The target is a bacterial protein with a uracil-DNA glycosylase-like domain, a fold known from DNA repair. The site is made largely of loops, flanked by helices and short stretches of strand, and the binder is a nanobody. Both chains are numbered sequentially, so the nanobody's positions follow no antibody scheme. All structures and binding effects here are computed, best taken as reasonable guesses, and none is measured.

Target: MKKQNEYKAVSHDFDPVFDENSQVLILGTFPSMKSREHHFYYGHPQNRFWKVIARLTDSEVPKSIVEKKQLLLQHGIAIWDVIESCEIIGSSDSSIRNVVAADLNSLLSQCEIRKIYANGGTAKKLYERYSQKTTGREIIGLPSTSPANAAYSLDRLMEYWSVIKEECRW

Starting nanobody: QVQLVETGGGLVQAGGSLRLSCATSGFTFIIAEMGWYRQAPGKERELVASIILGVLPDYADSVKGRFTISRDNAKNTISLEMNSLKPDDTAVYYCNIKDIGEGDETNWGQGTQVTVSS

Predicted complex (target, then binder):
């Protein structure tokens, strides 16, 4: 028998970004391959997330992991992902079971998050499926910053993402 | 290299059924959203159905109850079972795969024509 029927675990391998002053939480789905290669969130060079954050905060686009963390924390912005781990069959095809959601209540208990936002509709659906009952909190969907969301230019993304400024004091 | 090949399109009378299949290969995404989109002449491409994590389906309102998306892991295919077809379902149907981790990469098939006659 071939061993390709065995499930393999895939895990989120870097920490959320937050501190006691965080006021909003932005959730993605799970780190992409590029993010895992670069060891930090939204690592694909064409993902607009960091450009969006820079524009919201009137800042330069951060380049290093340290600059990215500082930008978020200085502006009361926390980030994490909905999925902590899951199991898949095979190496190149997706087949998923035993989804484990991130323990969002551990973050929520340490800061006063006013609103939770999803980066993209997929993150919103996953939060609603796997996390919302546990947190008791609604999530607000925002258009994905991914380059795959070709219908949204940076300017158009900002029309939606600017709602975050209403919840933050910077 | 990711390859997506759609099959199963054709001409069918209203009320009939078709099953579309999309053979997938060559992708390295660990977690994927897979789906079917359609585009009628002169209209924008629209989502018909998607399946996230292989187990969480979502449907456009216009097809709920009539269409079913599924994944066959043994054959590396995603399928769209289309029942109670209407002339308004006439379109080119495209298979799509994207990495749901930040949605950074997306891949399209060449499309397959579905024509529903009245």
């Amino acid at each position: 028998m071939k061993k390709q029927n065995e499930y393999k675990a895939v895990s989120h391998d870097f920490d959320p970004v937050f501190d006691e002053n965080s006021q909003v939480l932005i959730l993605g789905t799970f780190p992409s391959m590029k993010s895992r290669e670069h060891h930090f969130y939204y690592g694909h060079p064409q993902n607009r997330f960091w450009k969006v954050i820079a524009r919201l905060t009137d800042s330069e686009v951060p380049k290093s992991i340290v600059e990215k963390k500082q930008l978020l924390l200085q502006h009361g912005i926390a980030i994490w992902d909905v999925i902590e781990s899951c199991e898949i069959i095979g190496s190149s095809d997706s087949s998923i079971r035993n989804v484990v959601a991130a323990d969002l209540n551990s973050l929520l208990s340490q800061c006063e998050i006013r609103k939770i936002y999803a980066n993209g509709g997929t993150a919103k659906k996953l939060y609603e499926r796997y996390s919302q009952k546990t947190t008791g909190r609604e999530i607000i969907g925002l258009p994905s910053t991914s380059p795959a969301n070709a219908a949204y230019s940076l300017d158009r993304l900002m029309e939606y993402w600017s709602v975050i400024k209403e919840e933050c004091r910077w | 290299q990711v390859q997506l090949v759609e099959t199963g399109g054709g001409l069918v009378q209203a009320g009939g059924s078709l099953r579309l299949s999309c053979a997938t290969s060559g992708f390295t995404f660990i977690i994927a959203e897979m789906g079917w989109y359609r585009q009628a002449p002169g209209k924008e491409r629209e989502l018909v159905a998607s399946i996230i994590l292989g187990v969480l389906p979502d449907y456009a309102d216009s097809v709920k109850g009539r269409f079913t998306i599924s994944r066959d892991n043994a054959k590396n295919t995603i399928s769209l079972e289309m029942n109670s077809l209407k002339p308004d379902d006439t379109a080119v149907y495209y298979c799509n795969i994207k990495d749901i981790g930040e949605g950074d990469e997306t891949n399209w098939g060449q499309g397959t024509q579905v024509t529903v006659s009245s």

In the starting model, the binder's CDR3 runs along the target's T29 to S35 and reaches Y42, H44, N47 and S146. CDR2 lies against the target's I96 and the helix spanning T122 to R129, while CDR1 meets its V10, F30, C86, I88 and S92. Each round changes the best design so far, the parent sequence.

Applied to the parent sequence, F29M+I52L+E102Q is predicted to disfavor binding. In the parent, binder I52 packs on the target's T122 and L126, E102 hydrogen-bonds to its S32, S35 and Y42 backbone, and F29 only grazes its S92. The variant has no reliable pose, so the loss cannot be traced to one change.

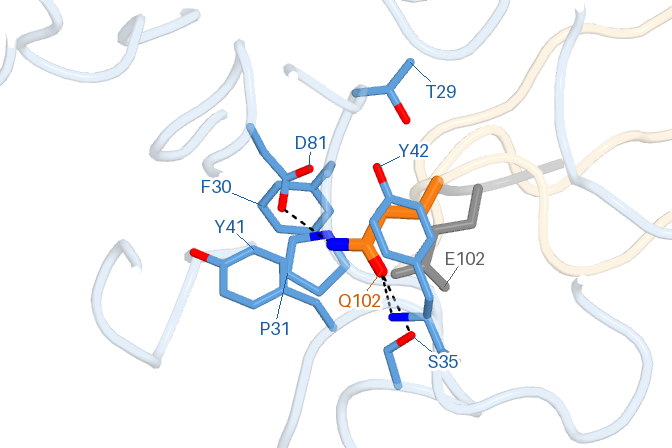
E102Q near target F30, S35, Y42 and D81, with the old side chain gray, the new one orange and the target's residues blue. Throughout, dashed lines are the polar contacts of just the one model drawn; some don't hold up in repeat predictions, and the text doesn't count them.

When F27I+S50R+G101K is applied, the modelled binding weakens sharply. Binder F27 rests on the target's S92, S50 has no steady partner, and the G101 backbone hydrogen-bonds to the target's T29. A lysine may be too long to sit so close to that loop, though the variant's placement is uncertain.

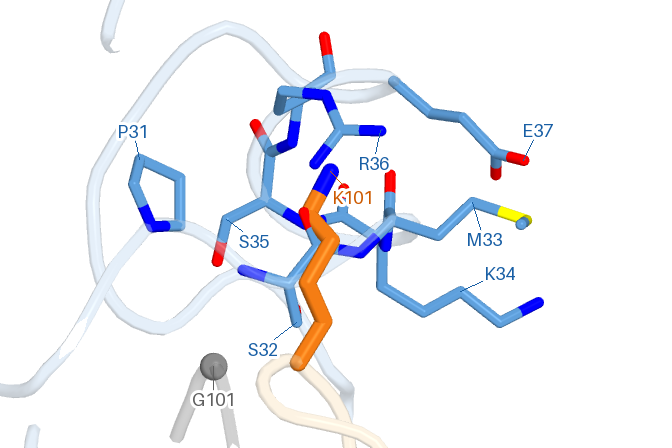
G101K beside target P31 through E37, with the variant laid onto the parent's pose.

For S50P+L53Y+D99L, the predicted change in binding is a large decrease. Binder L53 normally lies against the target's I96 and L126, a hydrophobic patch well suited to leucine, and D99 against its S32. No convincing complex emerges. Tyrosine could crowd the patch, or proline could distort the strand leading into CDR2.

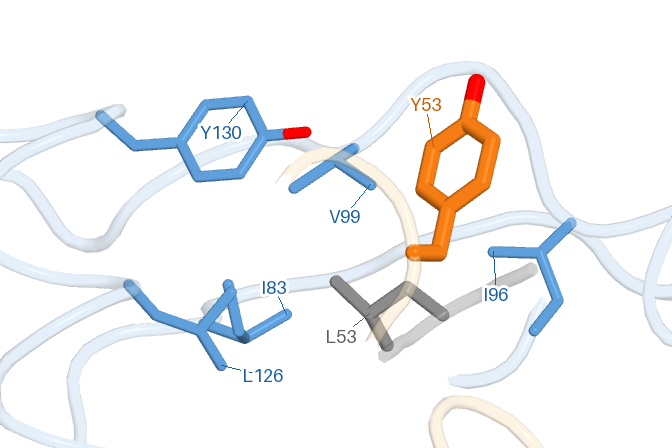
L53Y among target I83, I96, V99, L126 and Y130.

Following L53R+L56Y, the complex is expected to show severely impaired binding. Both binder leucines pack on the target, L53 on I96 and L126, and L56 on R129. The new pose is unresolved, but both replacements tried at 53 are larger and more polar, which may suit that greasy surface poorly.

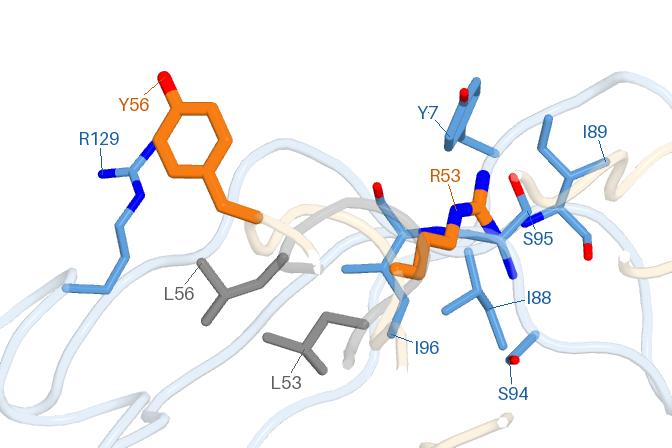
L53R+L56Y with target I88, S94, I96 and R129, the variant superimposed on the parent's pose.

The G101F+T106Y variant's computed affinity is far lower than the parent's, and it finds no settled position. Binder T106 has no steady contact to lose, whereas G101 bonds to the target's T29. Bulk at 101 is again a suspect, although the tyrosine cannot be excluded.

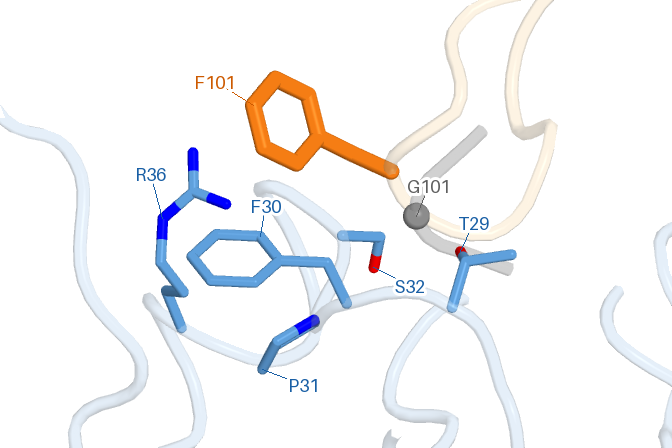
G101F next to target T29, F30, P31, S32 and R36.

Swapped into the parent sequence, T28A+E105A+T106I leaves predicted binding about the same. Binder T28 and E105 merely brush the target's S92 and K34, the alanines hold no steady contact, and I106 just reaches its A148. These positions look peripheral. The parent is kept.

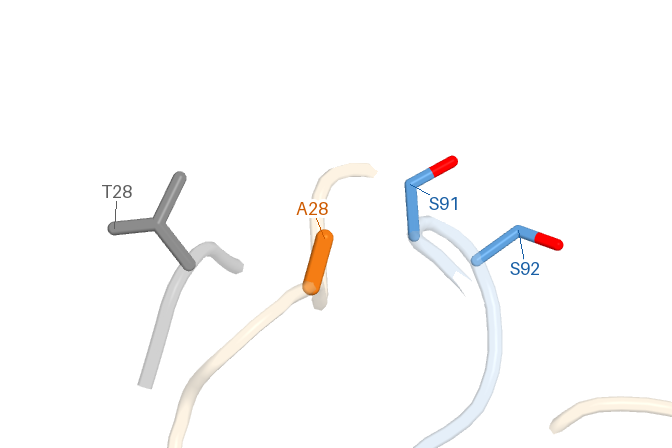
T28A near target S91 and S92, with the old binder laid onto the new pose.

Applied to the parent, T28V+F29Q+G101N disfavors binding in the prediction, leaving no trustworthy pose. Binder T28 and F29 hardly touch the target's S92, so lost contacts there explain little. Asparagine may disturb the bond from 101 to the target's T29, or the aromatic ring at binder 29 may support CDR1.

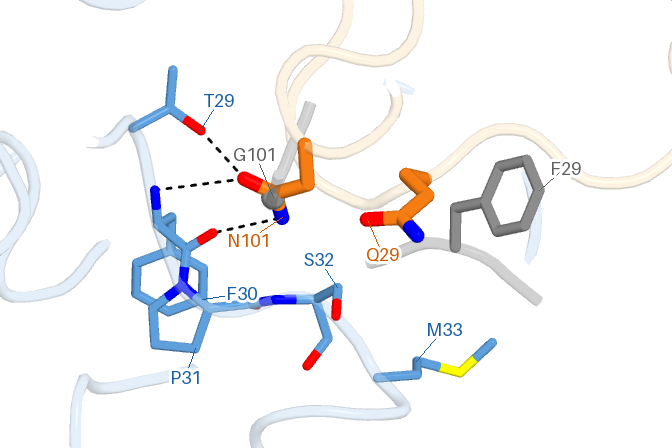
G101N+F29Q, with target T29 through M33.

When D58F+D104E is applied, the model expects the hold on the target to weaken. Binder D58 forms a salt bridge with the target's K125, which phenylalanine cannot do. D104 hydrogen-bonds to the target's S32 and N47 and packs on its H44, and glutamate may overreach those partners. With the variant's pose in doubt, either could be responsible.

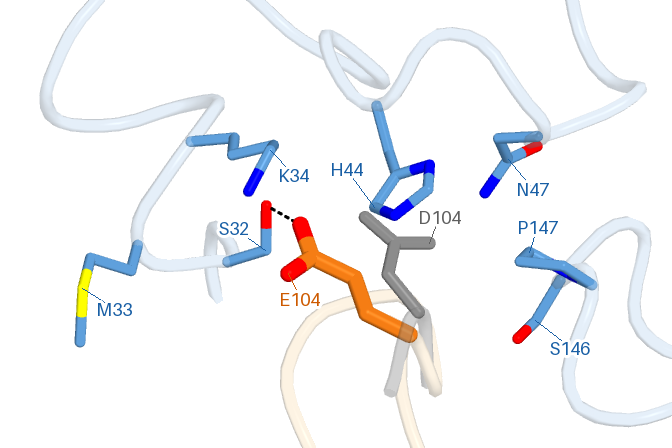
D104E among target S32, H44, N47 and S146.

For L56I+G101S+E102D, the computed change in binding is negligible, and the parent stays. Binder I56 still packs on the target's R129. S101 keeps the backbone bond to the target's T29 and adds packing on its P31 and S32, so a small side chain fits. D102 retains the bonds to the target's S32, S35 and Y42, and trades a backbone bond with S146 for bonds with F30 and N47.

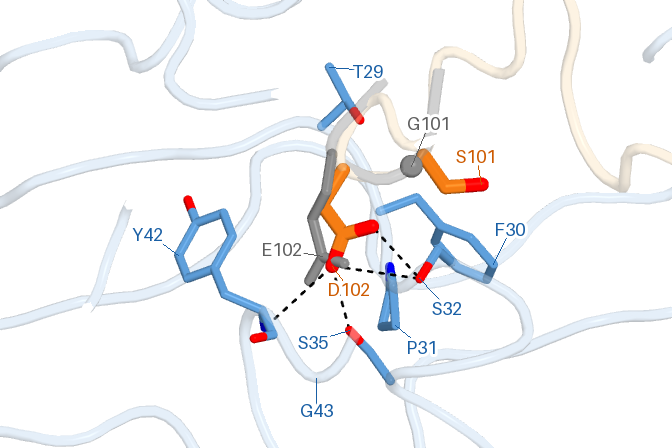
E102D+G101S against target T29, F30, P31, S32, S35 and Y42.

Following L56A+E102D, the modelled complex shows essentially unchanged binding, so neither change is carried forward. Alanine gives up the packing on the target's R129, suggesting that this contact is dispensable. Binder D102 still hydrogen-bonds to the target's S32 and S35, so the shorter acid seems an adequate substitute.

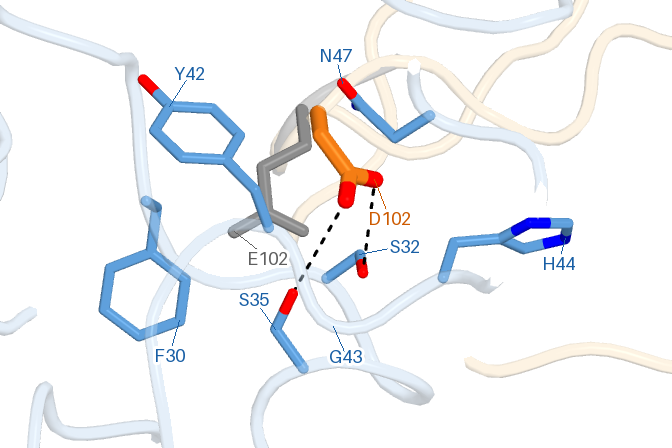
E102D with target S32, S35, Y42 and N47.

The L56F+D58P+D99N variant's predicted affinity is much lower than the parent's, with no dependable pose. Proline cannot maintain binder D58's salt bridge to the target's K125, and D99, beside the target's S32, loses its charge. Both aromatics tried at binder 56 have now accompanied large losses, whereas isoleucine and alanine are tolerated, so bulk near the target's R129 may also matter.

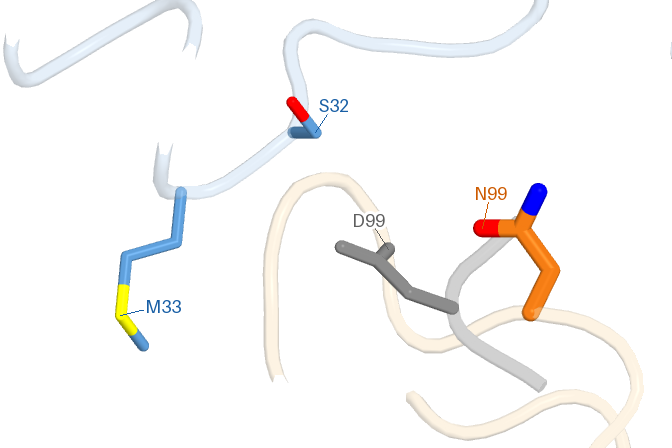
D99N beside target S32 and M33, with the variant overlaid on the parent's pose.

Swapped into the parent sequence, F27L+F29Y+V55I is predicted to boost binding, and this becomes the new parent. Binder L27 only skims the target's S91 and S92, where F27 packs on S92. Y29 grazes the target's S91 instead of S92, and I55 brushes its R129 and Y130 instead of I96 and Y130. Such light contacts do not explain the gain.

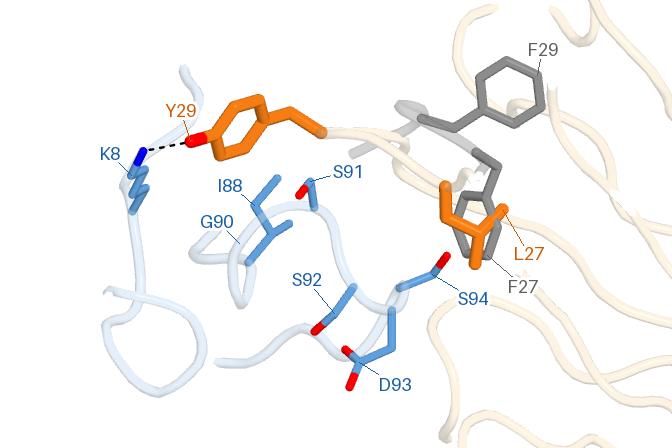
F29Y+F27L near target G90 through S94, with the old binder laid onto the new pose.

Applied to this parent, I31L+G101T+E102D is binding-neutral in the model and is not retained. Binder L31 keeps the target's F30 but loses its C86. T101 packs on the target's F30, P31 and S32, which glycine only grazes. In the current parent, binder E102 sits near the target's D81, acid against acid. D102 avoids that and still bonds to the target's S32 and S35, without net benefit.

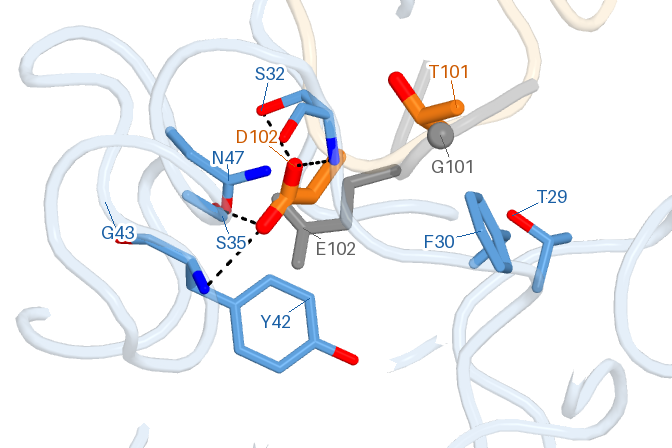
E102D+G101T with target T29, F30, S32, S35, Y42 and N47.

When I30M+E102D is applied, predicted binding persists much as before, and the parent stands. Binder 30 exchanges a glancing contact with the target's I88 for a backbone hydrogen bond to its S94. D102 again holds the target's S32, S35 and Y42 while staying clear of D81. Shortening the acid apparently just rearranges comparable polar contacts.

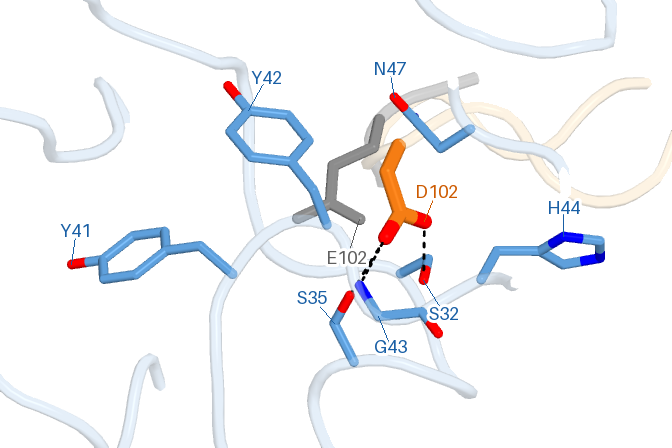
E102D among target S32, S35, Y42 and N47.

For I31L+I100V+E102Y, the computed change in binding is an increase, and all three changes are carried forward. Binder Y102 gives up the glutamate's bonds to the target's S32 and S35, but packs among its G28, F30, P31, Y41, Y42 and D81 and hydrogen-bonds to D81. A ring filling this pocket, with a hydroxyl replacing a repulsive charge, plausibly drives the gain, though it is not tested alone. Binder L31 adds the target's I96 to F30 and C86, while V100 keeps its backbone bond to the target's T29 and packs there instead of on T122.

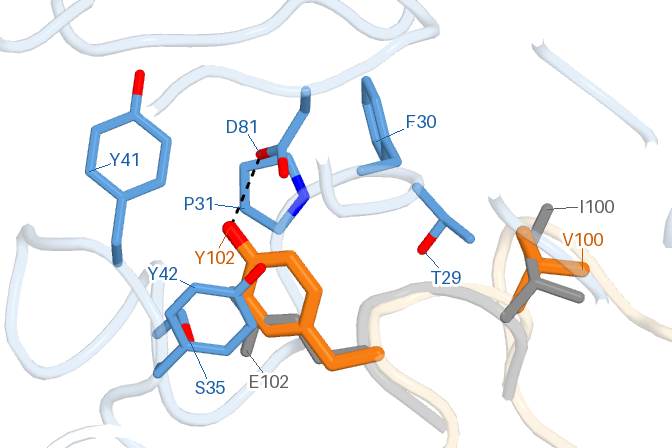
E102Y+I100V amid target T29, F30, P31, Y41, Y42 and D81.

Following L27F+A32N, the complex is predicted to show improved binding, and both changes are kept, restoring the original F27. Binder L27 and A32 only brush the target's S92 and D93, and neither replacement has a steady partner. Elsewhere, binder Y102 gains a backbone hydrogen bond with the target's F30, and I30 loses its packing on the target's V10. The benefit may be indirect, through loop shape, but the contacts do not settle it.

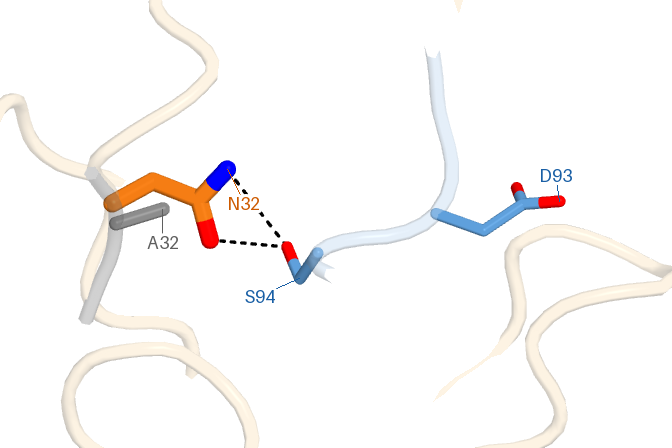
A32N near target D93 and S94.

That design is the best of the run. It differs from the start by F29Y+I31L+A32N+V55I+I100V+E102Y, and is predicted to bind far better, with a confidently modelled interface.

Final nanobody: QVQLVETGGGLVQAGGSLRLSCATSGFTYILNEMGWYRQAPGKERELVASIILGILPDYADSVKGRFTISRDNAKNTISLEMNSLKPDDTAVYYCNIKDVGYGDETNWGQGTQVTVSS

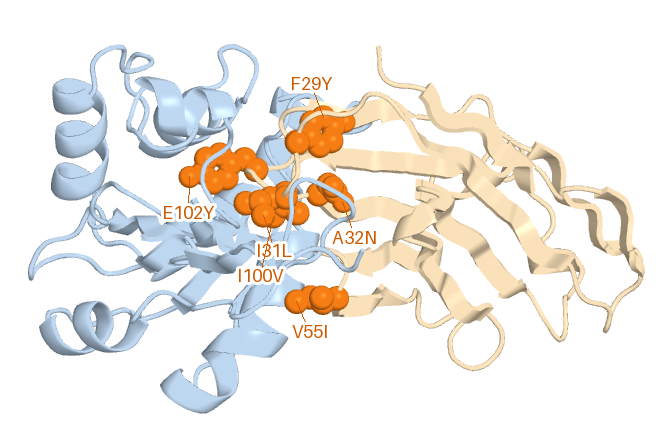
The whole final complex, with the target pale blue, the binder pale orange and the side chains that differ from the start as orange spheres.

The predictions favor a binder anchored through CDR3. At 102, tyrosine appears to suit the pocket lined by the target's F30, P31, Y41 and Y42, with D81 as its hydrogen-bond partner, while aspartate only matches glutamate. Binder 100 offers its backbone to the target's T29, 101 stays small (glycine, serine or threonine), and D104 bonds to the target's S32 and N47. Aliphatic side chains suit the hydrophobic patches, with binder L31 against the target's V10, F30, C86, I88 and I96, I52 on its T122 to L126 helix, and L53 on its I96. Acids meet the polar edges, with binder E33 at the target's T122, D58 at its K125 and framework E44 at its R156.

The predictions argue against long or bulky side chains at binder 101, larger polar ones at 53, aromatics at 56, non-aromatics at 29, and replacing S50, D58 or D99. Each warning comes from changes made in combination, so it marks a risk without establishing a cause.